How can a small protein grip a surface where oily and polar groups lie side by side? The site on this target, an SRPBCC domain-containing protein from a Bacteroidota bacterium, mixes aromatic rings, threonine hydroxyls and charged side chains across a helical face and nearby loops. Covering the nonpolar parts displaces water favorably, but any polar group buried with them needs a new partner.

Target sequence: MASNFTYKRSIAINAPLIKVWRILTDPASIKKIYFDMDWKTDWKKGSPIIFSGDYDHQYFEDKGNILDIEKEKFILFNYYNPDSGKKDIPENYTVMRFELEANKNETIFTVFQYGFANEQAFETVTTKWNFVLLTAKEMAEKLI

The binder is a nanobody with this starting sequence: EVQLVESGGGLVQAGGSLRLSCVASGITVSKAPLAWYRQPPGNERDWVATIYGSRTVYADSVKGRFTVSRDNAKNTLYLQMNSLEPEDTATYYCWDFRTEIWGQGTLVTVSS

This is the structural model for those sequences.
């Protein structure tokens, strides 16, 4: 049945909550932190989100929905890769959650991802999040 | 078809240096998100570094000692490893983000 593989990682970012939120939702910032991908959405609950880009002359367009969102607190969305060979049904989506929490002079940014089909799918996701999390931190801290 | 071939591994004394190569075909090294991983004997595969565009991020355990670079004319990714420690002993792999293709690996042994 569905697997229990859940990715969770928190990082502390030495920046205000509003700045971290802006970096996570601004199209130009998203391109830098997420491998030049375009995320197209109006950031409203129930709206679609499209994840697109070009990789070595191969256009891709992955899709999802904003399941829930509260400004400067969290984004809950799902994700489906049409090139995965799996049907476009809810059971074949993973779910992602970005959470922000102010802690003294820092923002705690937590990423969850769950709903993976198997352990192999889960294990490869950590590579993506290592680059994304560290890039977002450095951008928010004005190191890049 | 995408193919990644690592080389340059070997036996080296602690404190020494090695440069690993990953020759790619079927993808363009300058445009692809690529990573180095390593698998210590009897352990899980550990992330080492990711390069995309002009930006490289490193695991804390190798930051300041390892450097990723490219030679675009040779379509080759490099890992320069300095100040090697016995804990760096592992099989080193390059990995392509989008295709999820691994190379065959190259063994690095760091003796004390």
């Amino acid at each position: 049945m569905a697997s229990n593989f859940t990715y969770k990682r928190s990082i502390a970012i030495n920046a205000p909550l509003i700045k971290v939120w802006r970096i996570l939702t601004d199209p130009a910032s998203i391109k830098k932190i997420y491998f030049d991908m375009d995320w197209k959405t109006d950031w409203k609950k129930g709206s679609p989100i499209i994840f697109s880009g070009d990789y070595d002359h191969q256009y891709f367009e992955d899709k999802g929905n904003i399941l829930d969102i509260e400004k400067e607190k969290f984004i809950l969305f799902n994700y489906y890769n049409p090139d995965s060979g799996k049907k476009d049904i809810p059971e074949n989506y993973t779910v992602m959650r970005f959470e922000l929490e102010a802690n003294k002079n820092e923002t705690i940014f937590t990423v969850f991802q769950y709903g993976f089909a198997n352990e192999q799918a889960f294990e490869t996701v950590t590579t993506k999040w290592n680059f994304v999390l560290l890039t977002a931190k450095e951008m928010a801290e004005k190191l890049i | 078809e995408v193919q990644l071939v690592e080389s340059g591994g070997g036996l080296v004394q602690a404190g020494g240096s090695l440069r690993l190569s990953c020759v790619a075909s079927g993808i363009t090294v300058s445009k692809a998100p690529l990573a180095w991983y390593r698998q210590p004997p009897g352990n899980e595969r550990d992330w080492v570094a990711t390069i995309y565009g002009s930006r490289t991020v490193y695991a804390d355990s190798v930051k300041g000692r390892f450097t990723v670079s490219r030679d675009n004319a040779k379509n080759t990714l490099y890992l320069q490893m300095n100040s090697l420690e016995p804990e760096d002993t592992a099989t080193y792999y390059c990995w392509d983000f989008r295709t999820e293709i691994w190379g065959q690996g190259t063994l690095v042994t760091v003796s004390s």

Numbering runs sequentially along each chain and follows no antibody scheme. All structures and binding outcomes here are computed, not measured. Each variant is made from the best design so far and compared with it.

What happens when Arg98Asp reverses a charge in the binder's CDR3?

Prediction: The variant is far less likely to bind, by the model. Arg98 lies against target Tyr55 and Phe60 and forms a salt bridge with target Asp62. With aspartate, the model finds no reliable binding arrangement. A short acidic side chain would plausibly give up the aromatic contacts and repel Asp62.

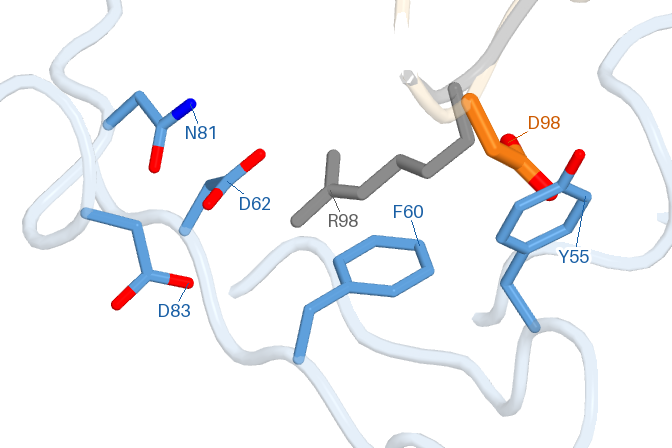
Arg98Asp is overlaid on the earlier design's pose, with the old side chain gray, the new one orange, and target Tyr55, Phe60 and Asp62 blue. Throughout, dashed lines are the polar contacts of just the one model drawn; the text counts only contacts that most of the models share.

How does Thr99Asp, one position along CDR3, fare?

Prediction: Expected affinity is essentially unchanged. Threonine and aspartate both only graze target Tyr55, which may be why the charge is tolerated. Binder Phe97 gains a contact with target Thr127, but the substitution is not kept.

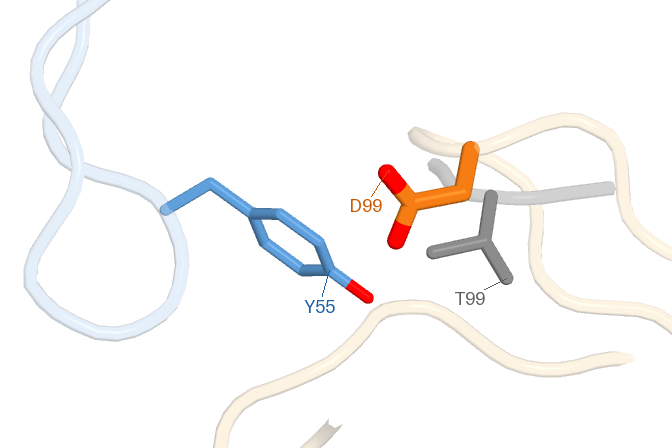
Thr99Asp is shown beside target Tyr55.

What does Val57Pro do in CDR2?

Prediction: It is expected to reduce affinity greatly. Val57 rests on target Phe131 and Leu134, whereas the proline variant cannot be placed on the target with confidence. Proline restricts the backbone and lacks an amide hydrogen, so it may distort this segment.

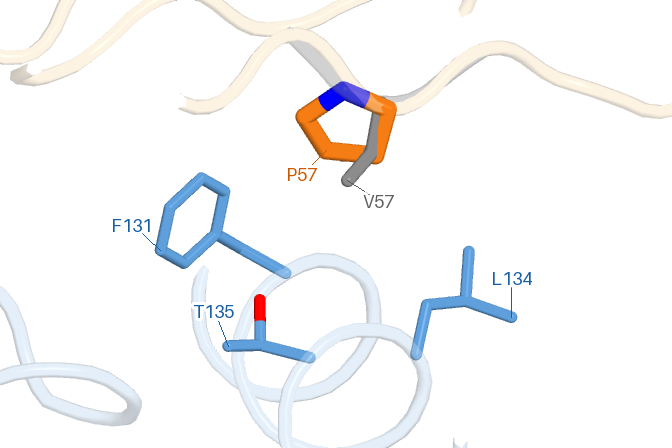
Val57Pro is overlaid on the earlier design's pose near target Phe131, Leu134 and Thr135.

What follows from Arg55Ser, also in CDR2?

Prediction: This variant underperforms in silico. Arg55 touches target Phe131, Thr135 and Ile144, hydrogen-bonds to Thr135 and forms a salt bridge with Glu138. Serine makes no consistent contact with the target, probably because it is too short to reach.

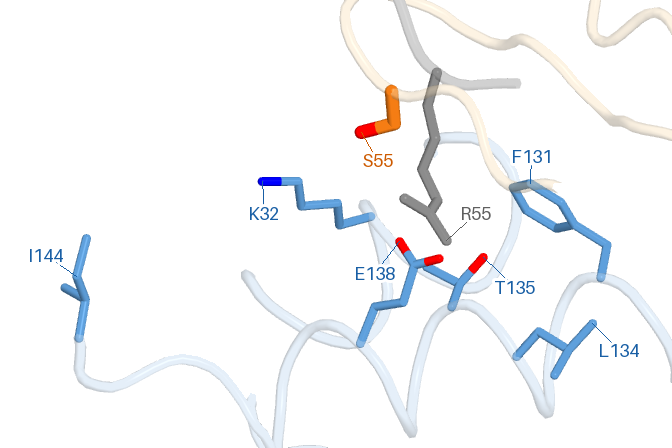
Arg55Ser is shown with target Phe131, Thr135, Glu138 and Ile144.

How does the model respond to Glu100Tyr in CDR3?

Prediction: Binding is about as likely as before. Glutamate only brushes target Thr124, while tyrosine settles against it, and binder Arg98 gains a hydrogen bond to the backbone of target Phe35. The added contacts bring no clear benefit, and Glu100 stays.

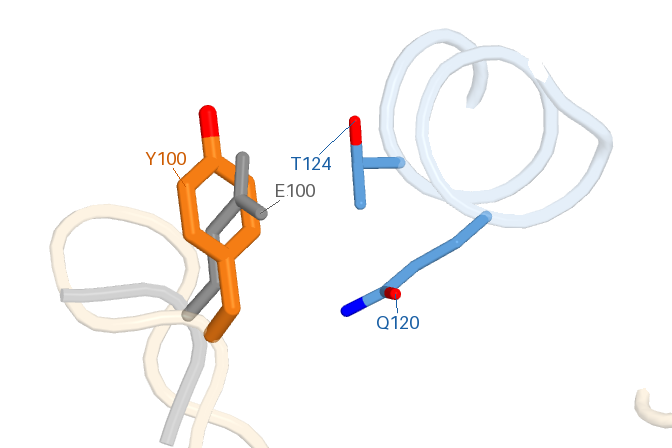
Glu100Tyr appears beside target Gln120 and Thr124.

What is the effect of Pro33Phe in CDR1?

Prediction: Affinity is expected to fall. Proline contacts target Phe35 and Tyr55. Phenylalanine keeps Phe35 but exchanges Tyr55 for Thr127 and Phe131 on the target helix, and binder Trp102 now meets target Thr124. The ring reaches more residues, yet may be too bulky to sit comfortably among them.

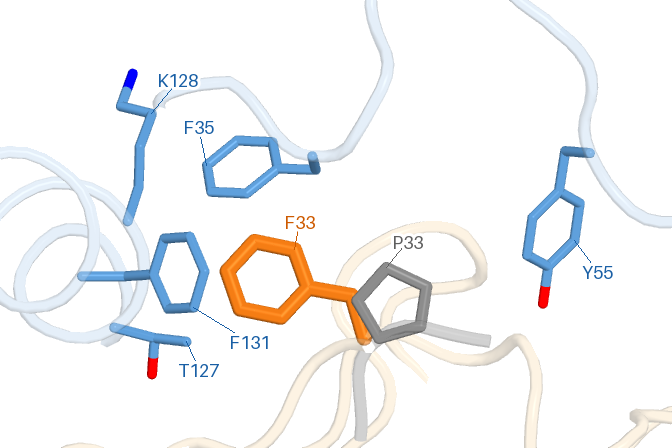
Pro33Phe is shown among target Phe35, Tyr55, Thr127 and Phe131.

What if CDR2 carries Arg55Trp?

Prediction: The variant underperforms by a wide margin in silico. Tryptophan still touches target Thr135 and reaches Lys32 and Met139, but it gives up arginine's salt bridge, its hydrogen bond and its contacts with Phe131 and Ile144. Binder Tyr52 also loses its hydrogen bond to the backbone of target Phe35, although it and binder Phe97 gain contact with target Tyr55. The new nonpolar contacts apparently cannot replace the polar ones.

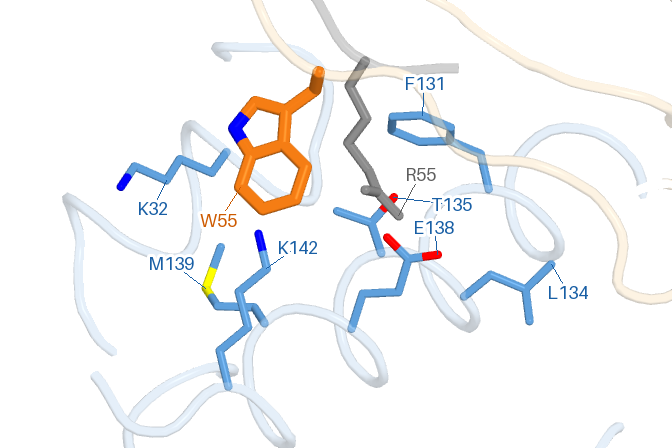
Arg55Trp is drawn with target Lys32, Thr135, Glu138 and Met139.

How does Arg55Gln compare with the best design so far?

Prediction: It is less likely to bind, by the model. Glutamine retains contact with target Phe131 and Thr135, but offers Glu138 a neutral hydrogen bond in place of a salt bridge. Serine, tryptophan and glutamine all lack the positive charge, suggesting that charge matters here along with reach.

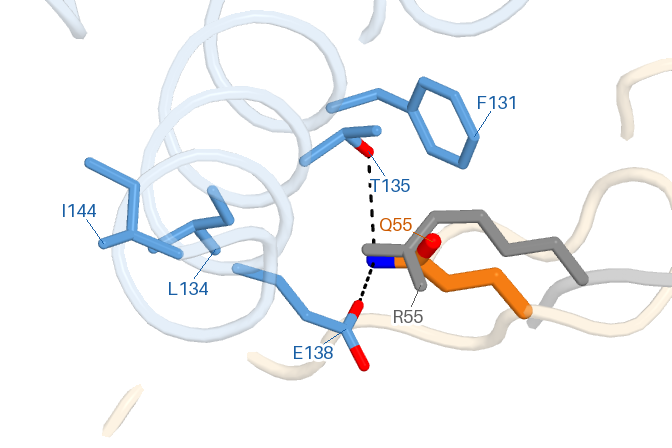
Arg55Gln is shown near target Phe131, Thr135 and Glu138.

What comes of Pro33Val in CDR1?

Prediction: This substitution is expected to enhance affinity, and the variant becomes the best design so far. Valine keeps proline's contact with target Phe35, though not its packing against Tyr55. Elsewhere, binder Ala35 meets target Thr127, and binder Tyr37 gains contact with target Thr124 and a hydrogen bond to its backbone, while binder Arg55 leaves target Ile144. A compact branched residue may let the neighboring binder surface seat better on the helix.

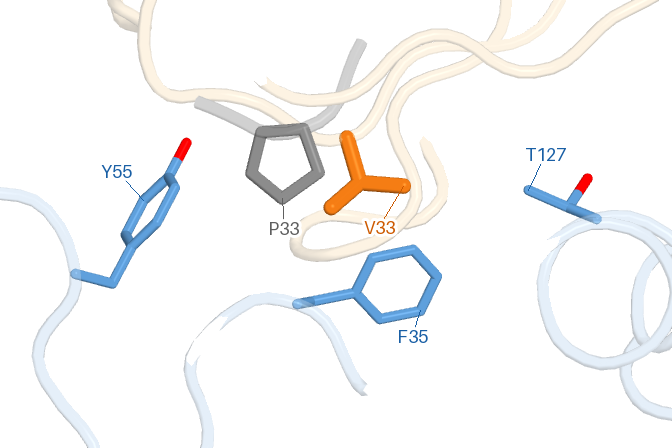
Pro33Val appears with target Phe35, Tyr55 and Thr127.

With Val33 in place, what does Phe97Met do in CDR3?

Prediction: The variant outperforms its parent in silico, so Met97 is carried forward with Val33. Methionine touches the same target residues as phenylalanine, Phe35 and Lys128, and a salt bridge between binder Arg45 and target Glu123 disappears. These contacts do not explain the gain, although a flexible chain might fit the space better than a rigid ring.

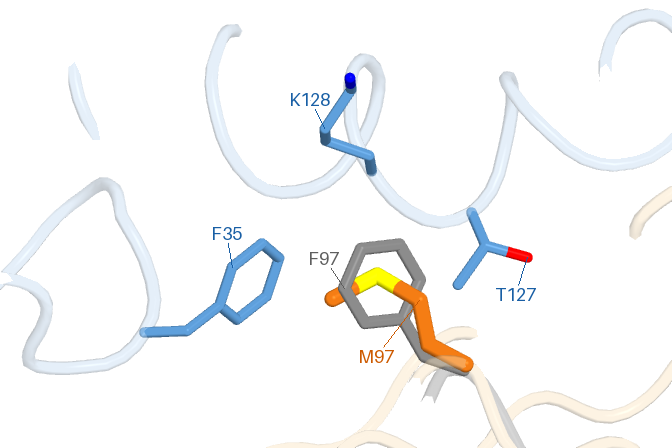
Phe97Met is shown with target Phe35, Thr127 and Lys128.

What happens when Val33Ile adds a carbon to this CDR1 side chain?

Prediction: The two designs perform about equally in silico, and Val33 stays. Isoleucine preserves the contact with target Phe35 but lacks the hydrogen bond that valine's backbone makes to target Tyr55 in the best design so far. Hydrogen bonds from binder Thr28 to target Asp56 and from binder Arg55 to the backbone of target Leu134 also go, at little apparent cost.

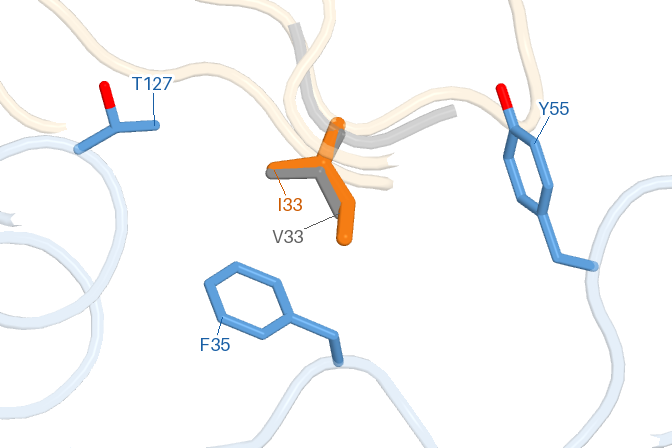
Val33Ile is drawn beside target Phe35, Tyr55 and Thr127.

How does the isomeric substitution Val33Leu fare?

Prediction: By the model, binding becomes less likely. Leucine also touches target Phe35 without the backbone hydrogen bond to Tyr55. Binder Arg55 trades its bond to target Leu134 for contact with Ile144, and binder Met97 loses target Lys128. Since isoleucine tolerates losing those same hydrogen bonds, shape is the likelier cause. Valine and isoleucine branch right next to the backbone, whereas proline, phenylalanine and leucine do not.

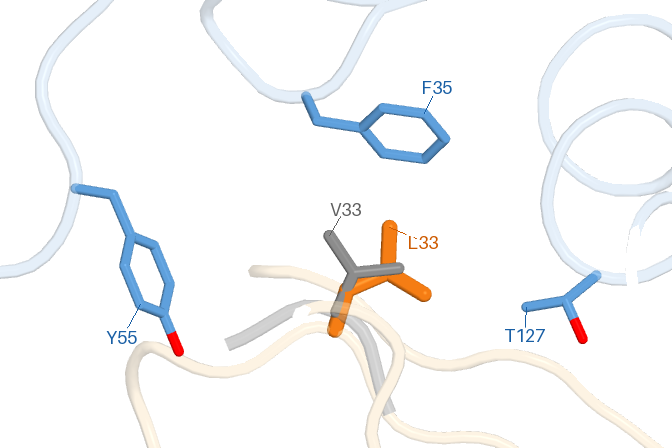
Val33Leu is shown near target Phe35, Tyr55 and Thr127.

What does Ala35Met do at the end of CDR1?

Prediction: A large drop in affinity is expected. Both side chains touch target Thr127, but the neighboring contacts change. Binder Tyr37 and Thr50 lose their hydrogen bonds to the backbone at target Thr124 and Thr127, respectively, and binder Trp47 leaves target Thr126, although Tyr37 gains packing against Thr127. The longer side chain may prop the binder away from its close fit on the helix.

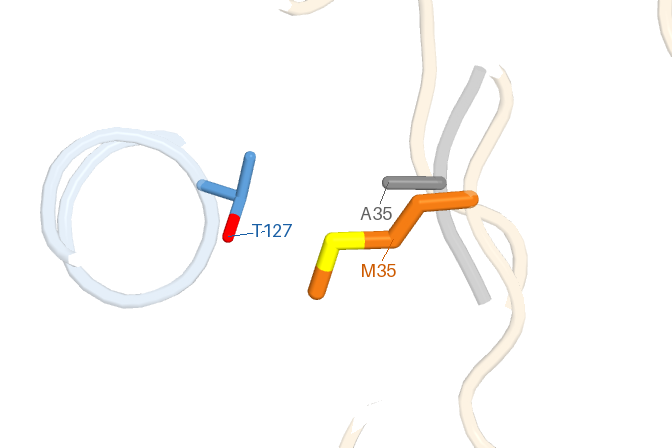
Ala35Met appears next to target Thr127.

What results from Thr50Asn in CDR2?

Prediction: The variant is much less likely to bind, by the model. Asparagine keeps threonine's contact with target Thr127 and the hydrogen bond to its backbone, but no longer touches Phe131. Binder Arg55 also loses its bond to the backbone of target Leu134. Threonine's methyl group probably suits the aromatic ring better than a polar amide does.

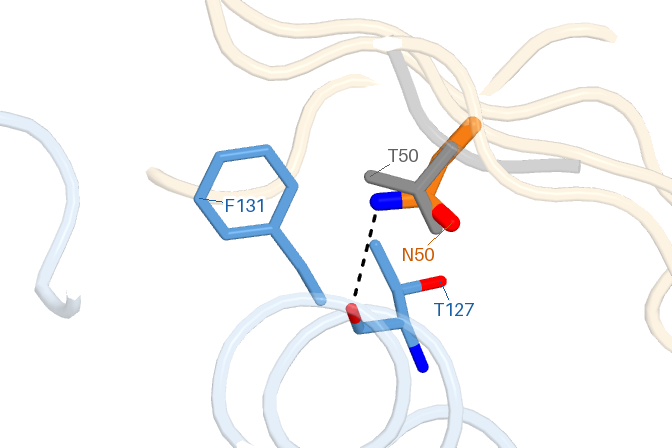
Thr50Asn is shown with target Thr127 and Phe131.

How does Val57Phe in CDR2 affect the design?

Prediction: It underperforms severely in silico. Phenylalanine contacts target Phe131 and Leu134 just as valine does. However, binder Ala35 loses target Thr127, and binder Thr50 loses both its hydrogen bond to that residue's backbone and its contact with target Phe131. The larger ring seems to hold its place at its neighbors' expense.

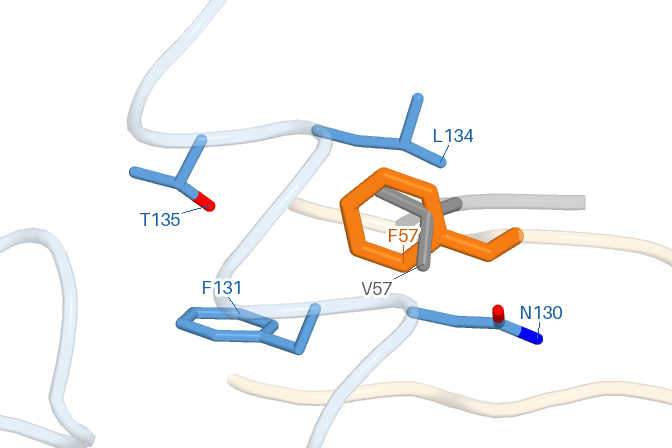
Val57Phe is drawn among target Asn130, Phe131, Leu134 and Thr135.

What if Trp95Arg places a positive charge in CDR3?

Prediction: The substitution is expected to reduce affinity sharply. Tryptophan lies across target Thr124 and Thr127, while arginine instead forms a salt bridge with Glu123 and a hydrogen bond to Thr124. Binder Tyr37 and Met97 pick up helix contacts, but Tyr37 loses its bond to the backbone of target Thr124, and binder Ala35 and Trp47 lose target Thr127 and Thr126, respectively. The broad ring may support a fit that a new charge pair cannot maintain.

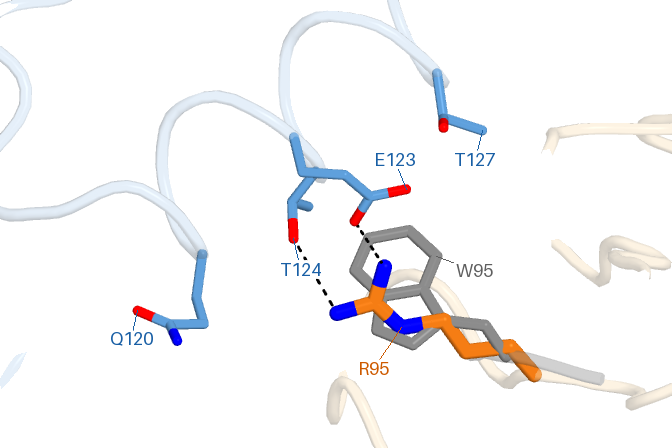
Trp95Arg is shown with target Glu123, Thr124 and Thr127.

What is the effect of Ile27Thr in CDR1?

Prediction: Modelled affinity stays about level. Isoleucine makes only glancing contact with target Asp56, while threonine hydrogen-bonds to target Tyr55. That bond may simply replace one with water, and the substitution is not kept.

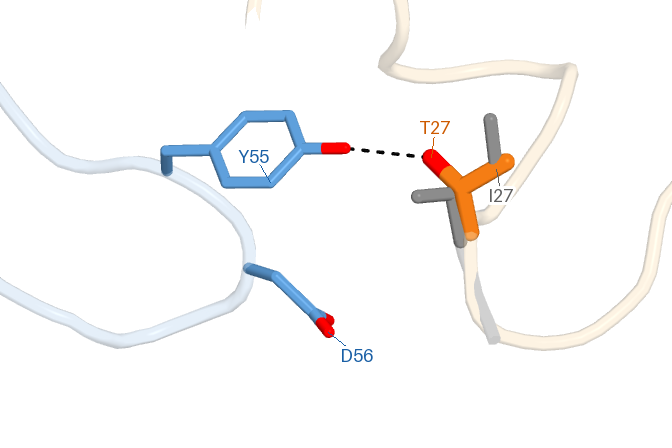
Ile27Thr appears beside target Tyr55 and Asp56.

The best design overall is Pro33Val/Phe97Met. It far outperforms the starting nanobody in silico, and its interface is predicted with confidence.

Final sequence: EVQLVESGGGLVQAGGSLRLSCVASGITVSKAVLAWYRQPPGNERDWVATIYGSRTVYADSVKGRFTVSRDNAKNTLYLQMNSLEPEDTATYYCWDMRTEIWGQGTLVTVSS

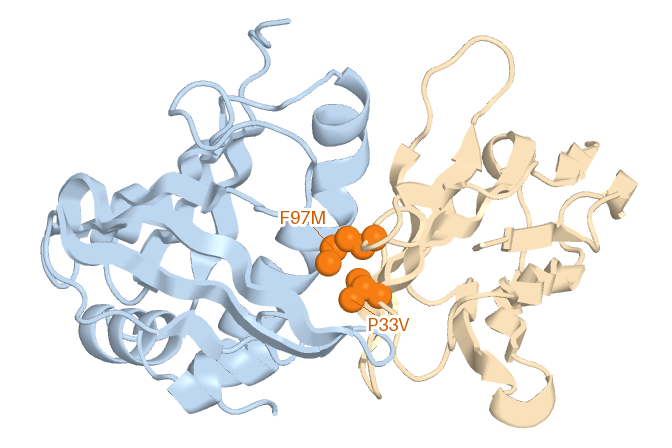
The final complex shows the target in pale blue and the binder in pale orange, with the Pro33Val/Phe97Met side chains as orange spheres.

For this target, the predictions favor a binder that sits closely along the helix from Thr124 to Glu138. On the binder, that means a broad Trp95 over target Thr124 and Thr127, a small Ala35, and hydroxyl-bearing Tyr37 and Thr50 to bond with the helix backbone, with framework Trp47 and Trp102 alongside. A compact Val57 covers target Phe131 and Leu134, and a long, positive Arg55 reaches target Glu138.

Beside the helix, the predictions favor valine or isoleucine at binder position 33 and methionine over phenylalanine at 97, both against target Phe35, with Arg98 retained near target Tyr55. Binder Thr28, Tyr52 and Asp96 supply further hydrogen bonds, though no variant tests them. The changes tried at binder positions 27, 99 and 100 make little predicted difference.

The changes to avoid in the binder, by the model, are extra bulk at 35 or 57, leucine or phenylalanine at 33, asparagine at 50, loss of the charge at 55, proline at 57, arginine at 95 and aspartate at 98.